Interviewer: The starting design is a 64-residue minibinder: MKTEKEIHEKLMEYLKKEYPELYKEVKKVADRQIKNGEKPAEFAIAFLLKYGLKGAIPGLRKIV

Its target is a MarR family protein from Eubacteriales: MDPTKAIDRLYYNIILNELRMMNESNLYHSITYNSLLYLDLISYTENCTVSFLAGVLRVAKSSVTLKVNELIKQGLVEKKQSEQDRRVYFLTVRPEILEEFKKLDQATNYAVEQVKKQYTPDEMNRFCEMLDAFSSYYNDYCENTTKAKGDSREPESN

Backbone model:
């Protein structure tokens, strides 16, 4: 079996089922893909700010502010003023939205538990090592491709 | 304006041709978003940002 095609099938199934969940859940009826992108970033980022989101998404701060205000009106995101700088606001995702994200975690946990029943602990350890290696090289490529367009410097030698 | 309409149309045409089951779900989400006042390009750009770097749908990077 070709590992690349296996990974492609995994990603396709994840995407398809995320969209199915968006279509089947009343909570997701007012949540767009653009909104889910924001919710994911906010949920994973301690002390998330509008400036952070603008930088990561490479969009104007004014566009992020409009989107964040929309998410707050929809009851998906909350603002909390920083204790250290009163001009700074931190963003959080409301708990009921995080409960829906747990459904995706449950699918992953179920799949892992079924796979564990078929393989030895040593085989599962090697699987984890392969996943870590894949993730590392995948991130390296994505970071280099994103930065290389504007970077004219020669690569440094080891 | 035409560029915004074009990227959404190209995305939908690609998905419909190459990934018809995925297209059915994407269309439902996109149609709901547009009915709620979102621009078609906002959905298309977010979809491409979230999934365009993954290999599972290799033609997505060309739509941008």
């Amino acid at each position: 079996m070709d590992p690349t095609k296996a990974i492609d099938r995994l990603y396709y199934n994840i995407i398809l089922n995320e969209l199915r969940m968006m279509n089947e859940s009343n909570l997701y009826h007012s949540i767009t893909y653009n909104s889910l992108l924001y919710l994911d970033l906010i949920s994973y980022t301690e002390n998330c700010t509008v400036s952070f989101l603008a930088g990561v998404l490479r969009v104007a701060k004014s566009s992020v502010t409009l989107k964040v205000n929309e998410l707050i009106k929809q009851g998906l995101v909350e603002k909390k003023q920083s204790e250290q700088d009163r001009r700074v606001y931190f963003l959080t995702v409301r708990p009921e939205i995080l409960e829906e994200f747990k459904k995706l975690d449950q699918a992953t946990n179920y799949a892992v538990e079924q796979v564990k029943k078929q393989y030895t602990p040593d085989e599962m350890n090697r699987f984890c090592e392969m996943l870590d290696a894949f993730s590392s090289y995948y991130n390296d490529y994505c970071e280099n491709t994103t930065k290389a367009k504007g970077d004219s410097r020669e690569p440094e030698s080891n | 304006m035409k560029t915004e309409k074009e990227i959404h149309e190209k995305l939908m045409e690609y998905l419909k041709k190459e990934y018809p089951e995925l297209y059915k779900e994407v269309k439902k989400v996109a149609d709901r978003q547009i009915k709620n006042g979102e621009k078609p390009a906002e959905f298309a750009i977010a979809f491409l940002l979230k999934y365009g770097l993954k290999g599972a749908i290799p033609g997505l990077r060309k739509i941008v």

How does the binder sit?

Designer: Its second helix lies along target L16, L19, M22 and N23. Its third covers target Y33 and L37, with binder K50 forming salt bridges to target E18 and D40. All structures and binding effects here are computed, not measured.

Interviewer: Binder E25 touches target R20 and hydrogen-bonds to N23. Does E to D at position 25 bind more tightly than the start, our baseline?

Designer: No, predicted binding is weaker, and no reliable pose emerges. Aspartate keeps the charge but may be too short to reach those partners.

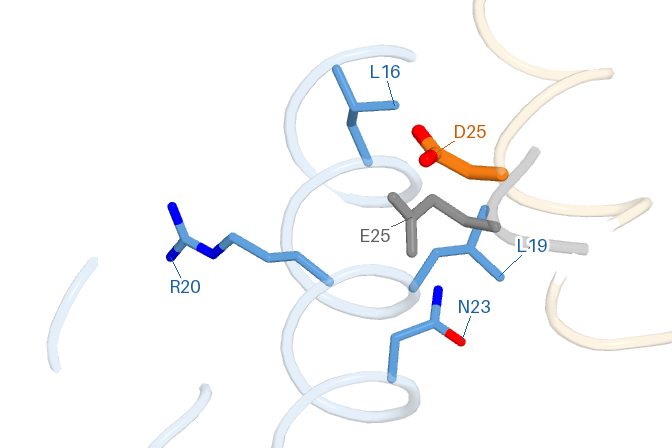
E to D at position 25 is shown in gray (old) and orange (new), with target R20 and N23 in blue. These views use one predicted model apiece and draw its polar contacts as dashes; the text counts only contacts that most of the models share.

Interviewer: Binder R32 also bonds to target N23 and touches H29. Is E to L at position 25, with R to Y at 32, favourable?

Designer: Unfavourable in the prediction, again without a trustworthy pose. Losing polar partners for target N23 may be responsible.

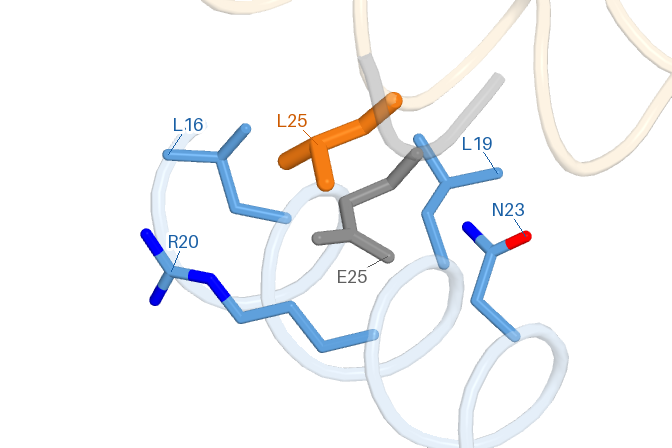
E to L at position 25 is shown near target R20 and N23.

Interviewer: Binder Q33 rests on target T32, and binder I57 grazes target I15. Should Q to D at position 33 and I to L at 57 go into affinity maturation?

Designer: Yes, they boost predicted binding and join the baseline. D33 keeps its contact and adds a hydrogen bond to target Y33's backbone, while the leucine settles against target I15. Either could explain the gain.

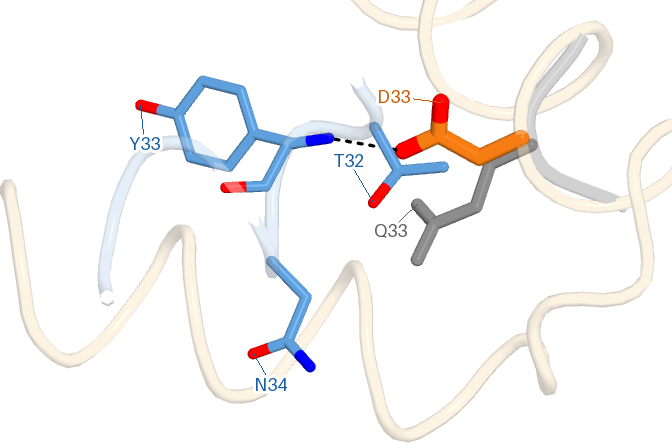
Q to D at position 33 is shown with target T32 and Y33.

Interviewer: Binder G55 brushes target D8. Does G to A at position 55 bind better or worse?

Designer: Neither; it is predicted to be about the same, so glycine stays. Alanine meets target Y11, apparently to little benefit.

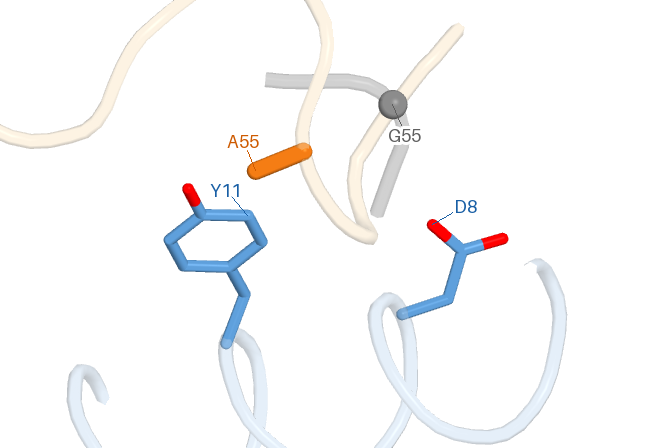
G to A at position 55 appears beside target D8 and Y11.

Interviewer: Binder D33 bonds to target Y33's backbone, and binder L57 contacts target I15. Does D to M at position 33, with L to I at 57, leave binding unchanged?

Designer: No, modelled binding goes down, and the pose shifts. Methionine touches target Y33 but cannot make that bond, and isoleucine hardly reaches I15. Both losses may matter.

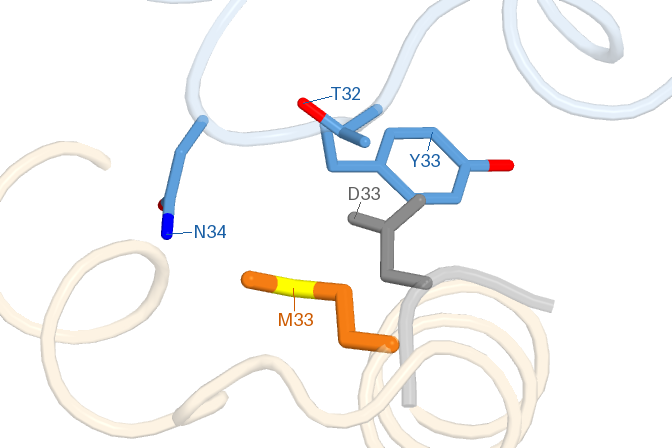
D to M at position 33 appears with target T32 and Y33.

Interviewer: Binder I45 has no steady target contact. Does I to R at position 45 bind more tightly?

Designer: Yes, predicted binding tightens, and the mutation is kept. Arginine only skims target V59, while binder L57 gains contact with target Y12. These contacts don't clearly explain the improvement.

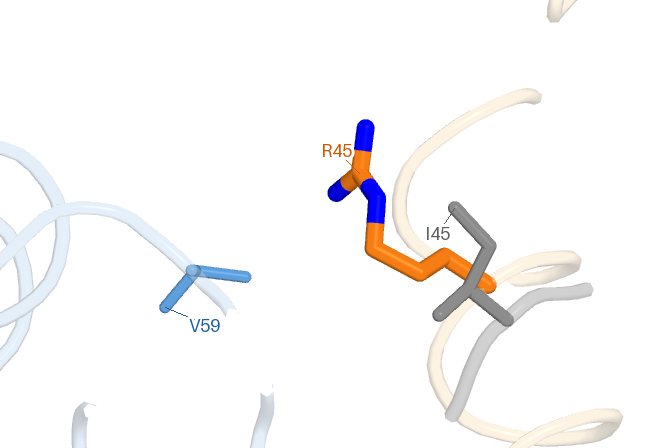
I to R at position 45 is shown near target V59.

Interviewer: Binder A46 sits against target Y33 and N34. Is A to Y at position 46 favourable?

Designer: Unfavourable, as computed. Tyrosine reaches the target's N34, L37, Y38 and L57, but binder Y51 loses its hydrogen bond to target Y33. The ring probably crowds a close fit.

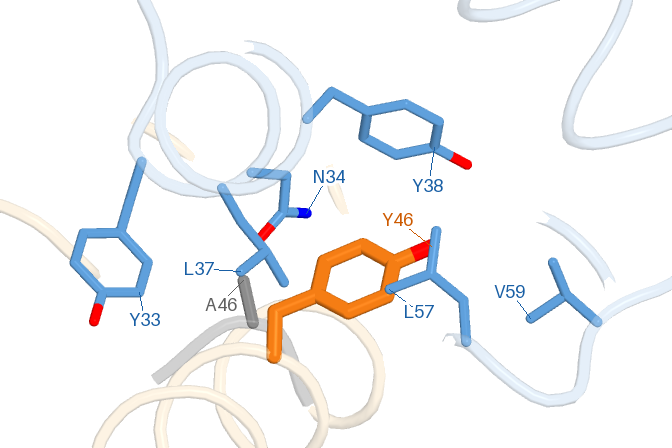
A to Y at position 46 appears among target N34, L37 and Y38.

Interviewer: Binder F47 lies on target Y33, and binder K50 pairs with target E18. Should F to Y at position 47 and K to I at 50 go forward?

Designer: No, they severely undermine predicted binding. Both new residues touch target Y33, and isoleucine also reaches L37, but the salt bridge disappears. That loss is a plausible cause, though the added hydroxyl could contribute.

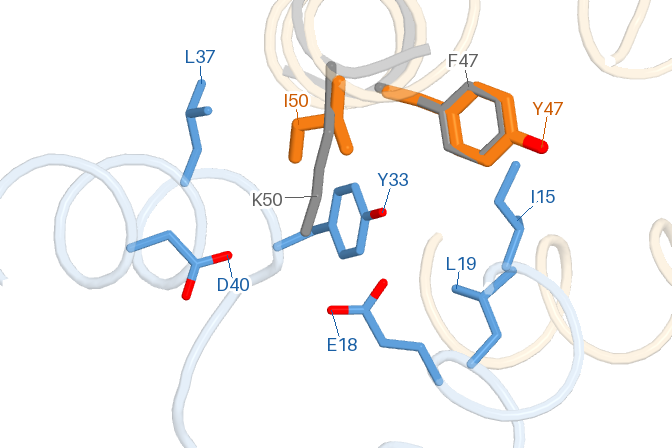
K to I at position 50 and F to Y at 47 appear with target E18, Y33 and L37.

Interviewer: Binder A44 has no lasting target contact, and binder K54 grazes target Y11 and Y138. Is a design with A to S at position 44 and K to T at 54 better or worse?

Designer: Better; predicted binding improves, and both enter the baseline. Serine makes no steady contact and threonine only brushes target Y11, so the reason is unclear.

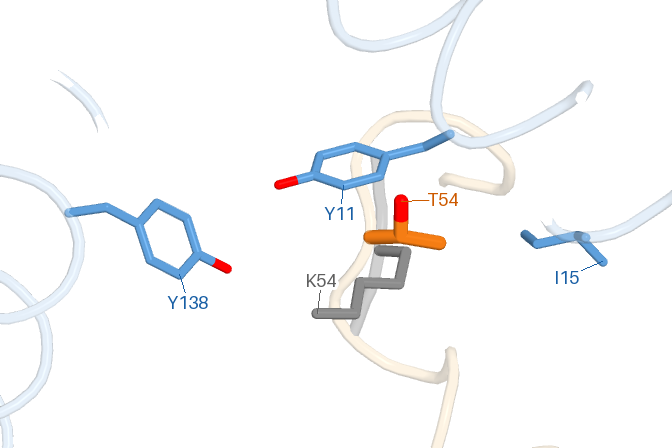
K to T at position 54 is shown near target Y11 and Y138.

Interviewer: Binder A46 contacts target Y33, N34 and L37, while binder A56 nestles against target D8, Y11 and Y12. Does A to M at position 46, with A to Y at 56, leave binding unchanged?

Designer: No, computed binding falls sharply. Methionine loses target Y33, and tyrosine retains only Y11. Extra bulk at either site may push the surfaces apart.

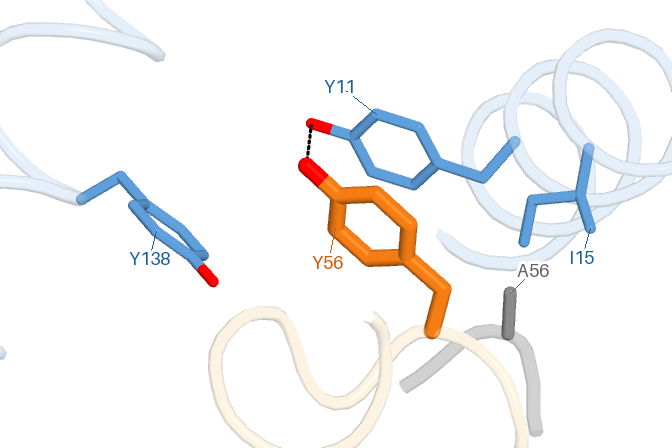
A to Y at position 56 appears near target Y11, with the old binder laid onto the new pose.

Interviewer: Binder F47 contacts target Y33, while binder Y51 touches target I15 and hydrogen-bonds to E18. Does F to V at position 47, with Y to L at 51, bind more tightly?

Designer: No, predicted binding is far weaker. The contacts with target Y33 and I15 survive, but leucine cannot bond to E18. Losing that bond, the aromatic surfaces, or both probably hurts.

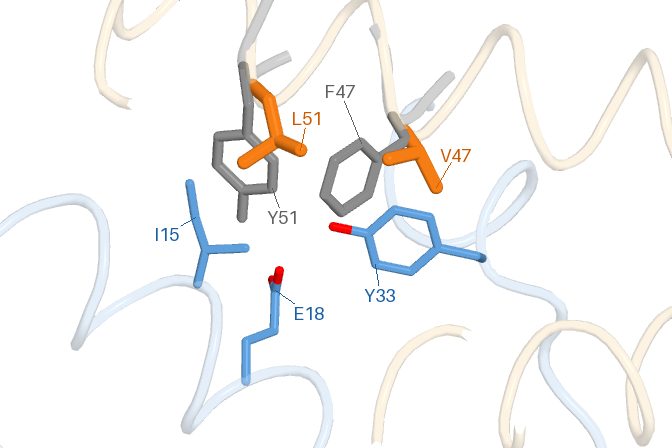
Y to L at position 51 and F to V at 47 appear with target I15, E18 and Y33.

Interviewer: Binder V29 meets target L19, M22 and Y33, and binder A56 still meets target D8, Y11 and Y12. Is V to F at position 29, with A to F at 56, favourable?

Designer: Unfavourable in the model. Binder F29 trades target L19 for T32 and L36, while binder F56 keeps only target Y11. Either ring may be too large.

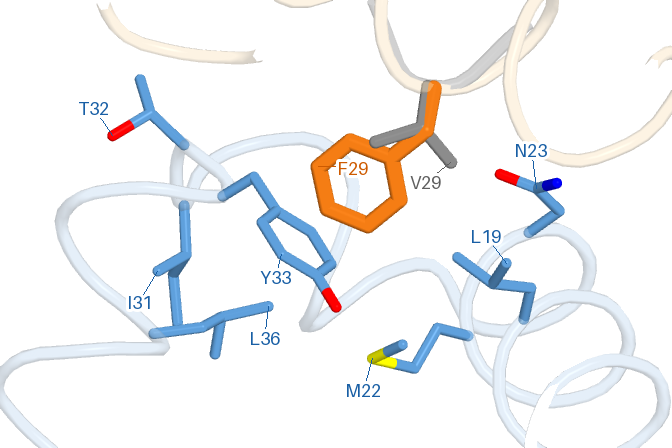
V to F at position 29 appears among target L19, M22 and Y33.

Interviewer: Binder V26 leans on target L19. Should V to A at position 26 go forward?

Designer: Yes, it is expected to boost binding, and it joins the baseline. Alanine scarcely reaches target L19, but binder E25 gains a salt bridge to target R20, and binder K50 settles onto target Y33 and L37. The smaller side chain may let the helices seat better.

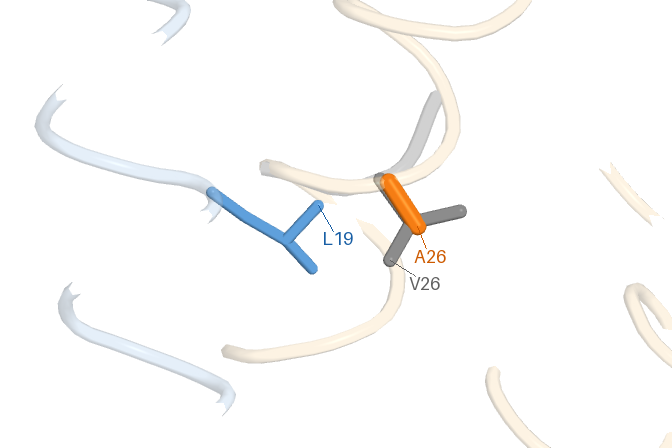
V to A at position 26 is shown beside target L19.

Interviewer: Binder F47 now spans target I15 and Y33. Does F to I at position 47 bind better or worse?

Designer: Worse; predicted binding drops. Isoleucine keeps target Y33 but loses I15, and binder E25's salt bridge goes too. Phenylalanine probably fills this hydrophobic space better.

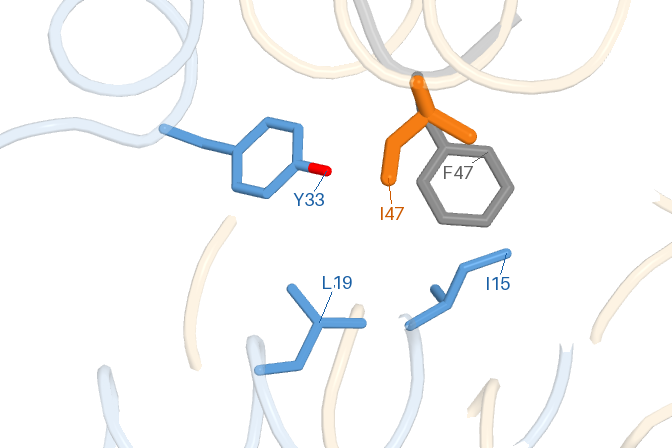
F to I at position 47 appears with target I15 and Y33.

Interviewer: Binder V29 touches target M22 and Y33, while binder K50 bridges to target E18 and D40. Does V to L at position 29, with K to R at 50, leave binding unchanged?

Designer: No, modelled binding goes down. Arginine keeps lysine's partners and leucine adds target N23, but binder R32 loses its bond to N23. That might be the cost, though neither mutation is isolated.

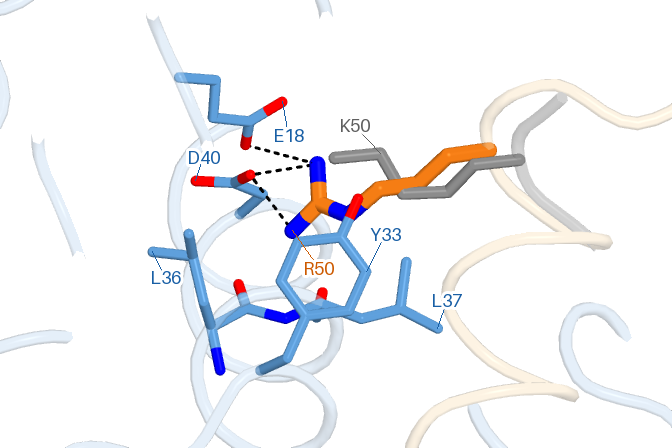
K to R at position 50 is shown with target E18 and D40.

Interviewer: Binder A26 grazes target L19, and binder A46 fits against target Y33, N34 and L37. Does A to Q at position 26, with A to M at 46, bind more tightly?

Designer: No, predicted binding is much weaker. Glutamine presses on target L19 and methionine adds target L57, yet the salt bridge to target R20 and binder R32's bond to target N23 vanish. Added bulk may unseat the second helix.

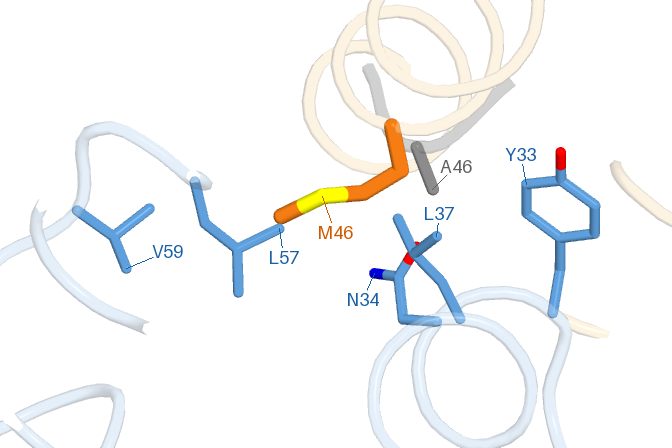
A to M at position 46 appears among target Y33, N34, L37 and L57.

Interviewer: Which design comes out best overall?

Designer: The one carrying binder A26, D33, S44, R45, T54 and L57: MKTEKEIHEKLMEYLKKEYPELYKEAKKVADRDIKNGEKPAEFSRAFLLKYGLTGALPGLRKIV

It is predicted to bind far better than the start, with a confidently modelled interface.

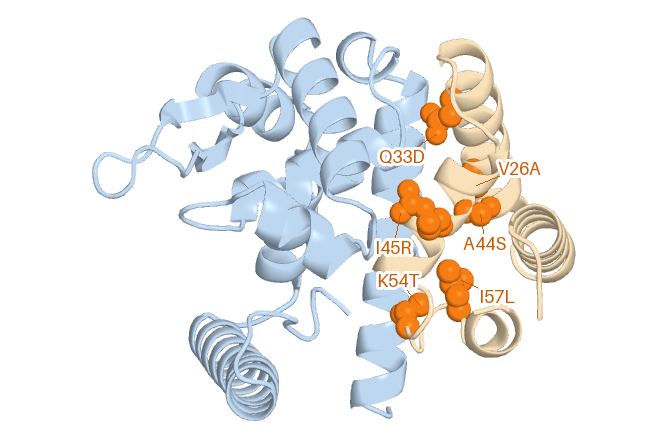
The final complex shows the target in pale blue, the binder in pale orange and the changed side chains as orange spheres.

Interviewer: What does this target want from a binder?

Designer: The predictions favour hydrophobic packing edged by polar partners. Binder L22, V29, F43, F47 and L57 cover the surface around target I15, L19, M22 and Y33, with phenylalanine preferred at 47. Lysine at 50 pairs with target E18 and D40, and tyrosine at 51 offers E18 a hydroxyl. Long, polar E25 and R32 on the binder engage target N23, while aspartate at 33 accepts a backbone hydrogen bond.

They also favour alanine at binder positions 26 and 46, and probably at 56, although that evidence comes only from paired mutations. Avoid bulk at those sites, and avoid trading the polar partners for hydrophobic contact.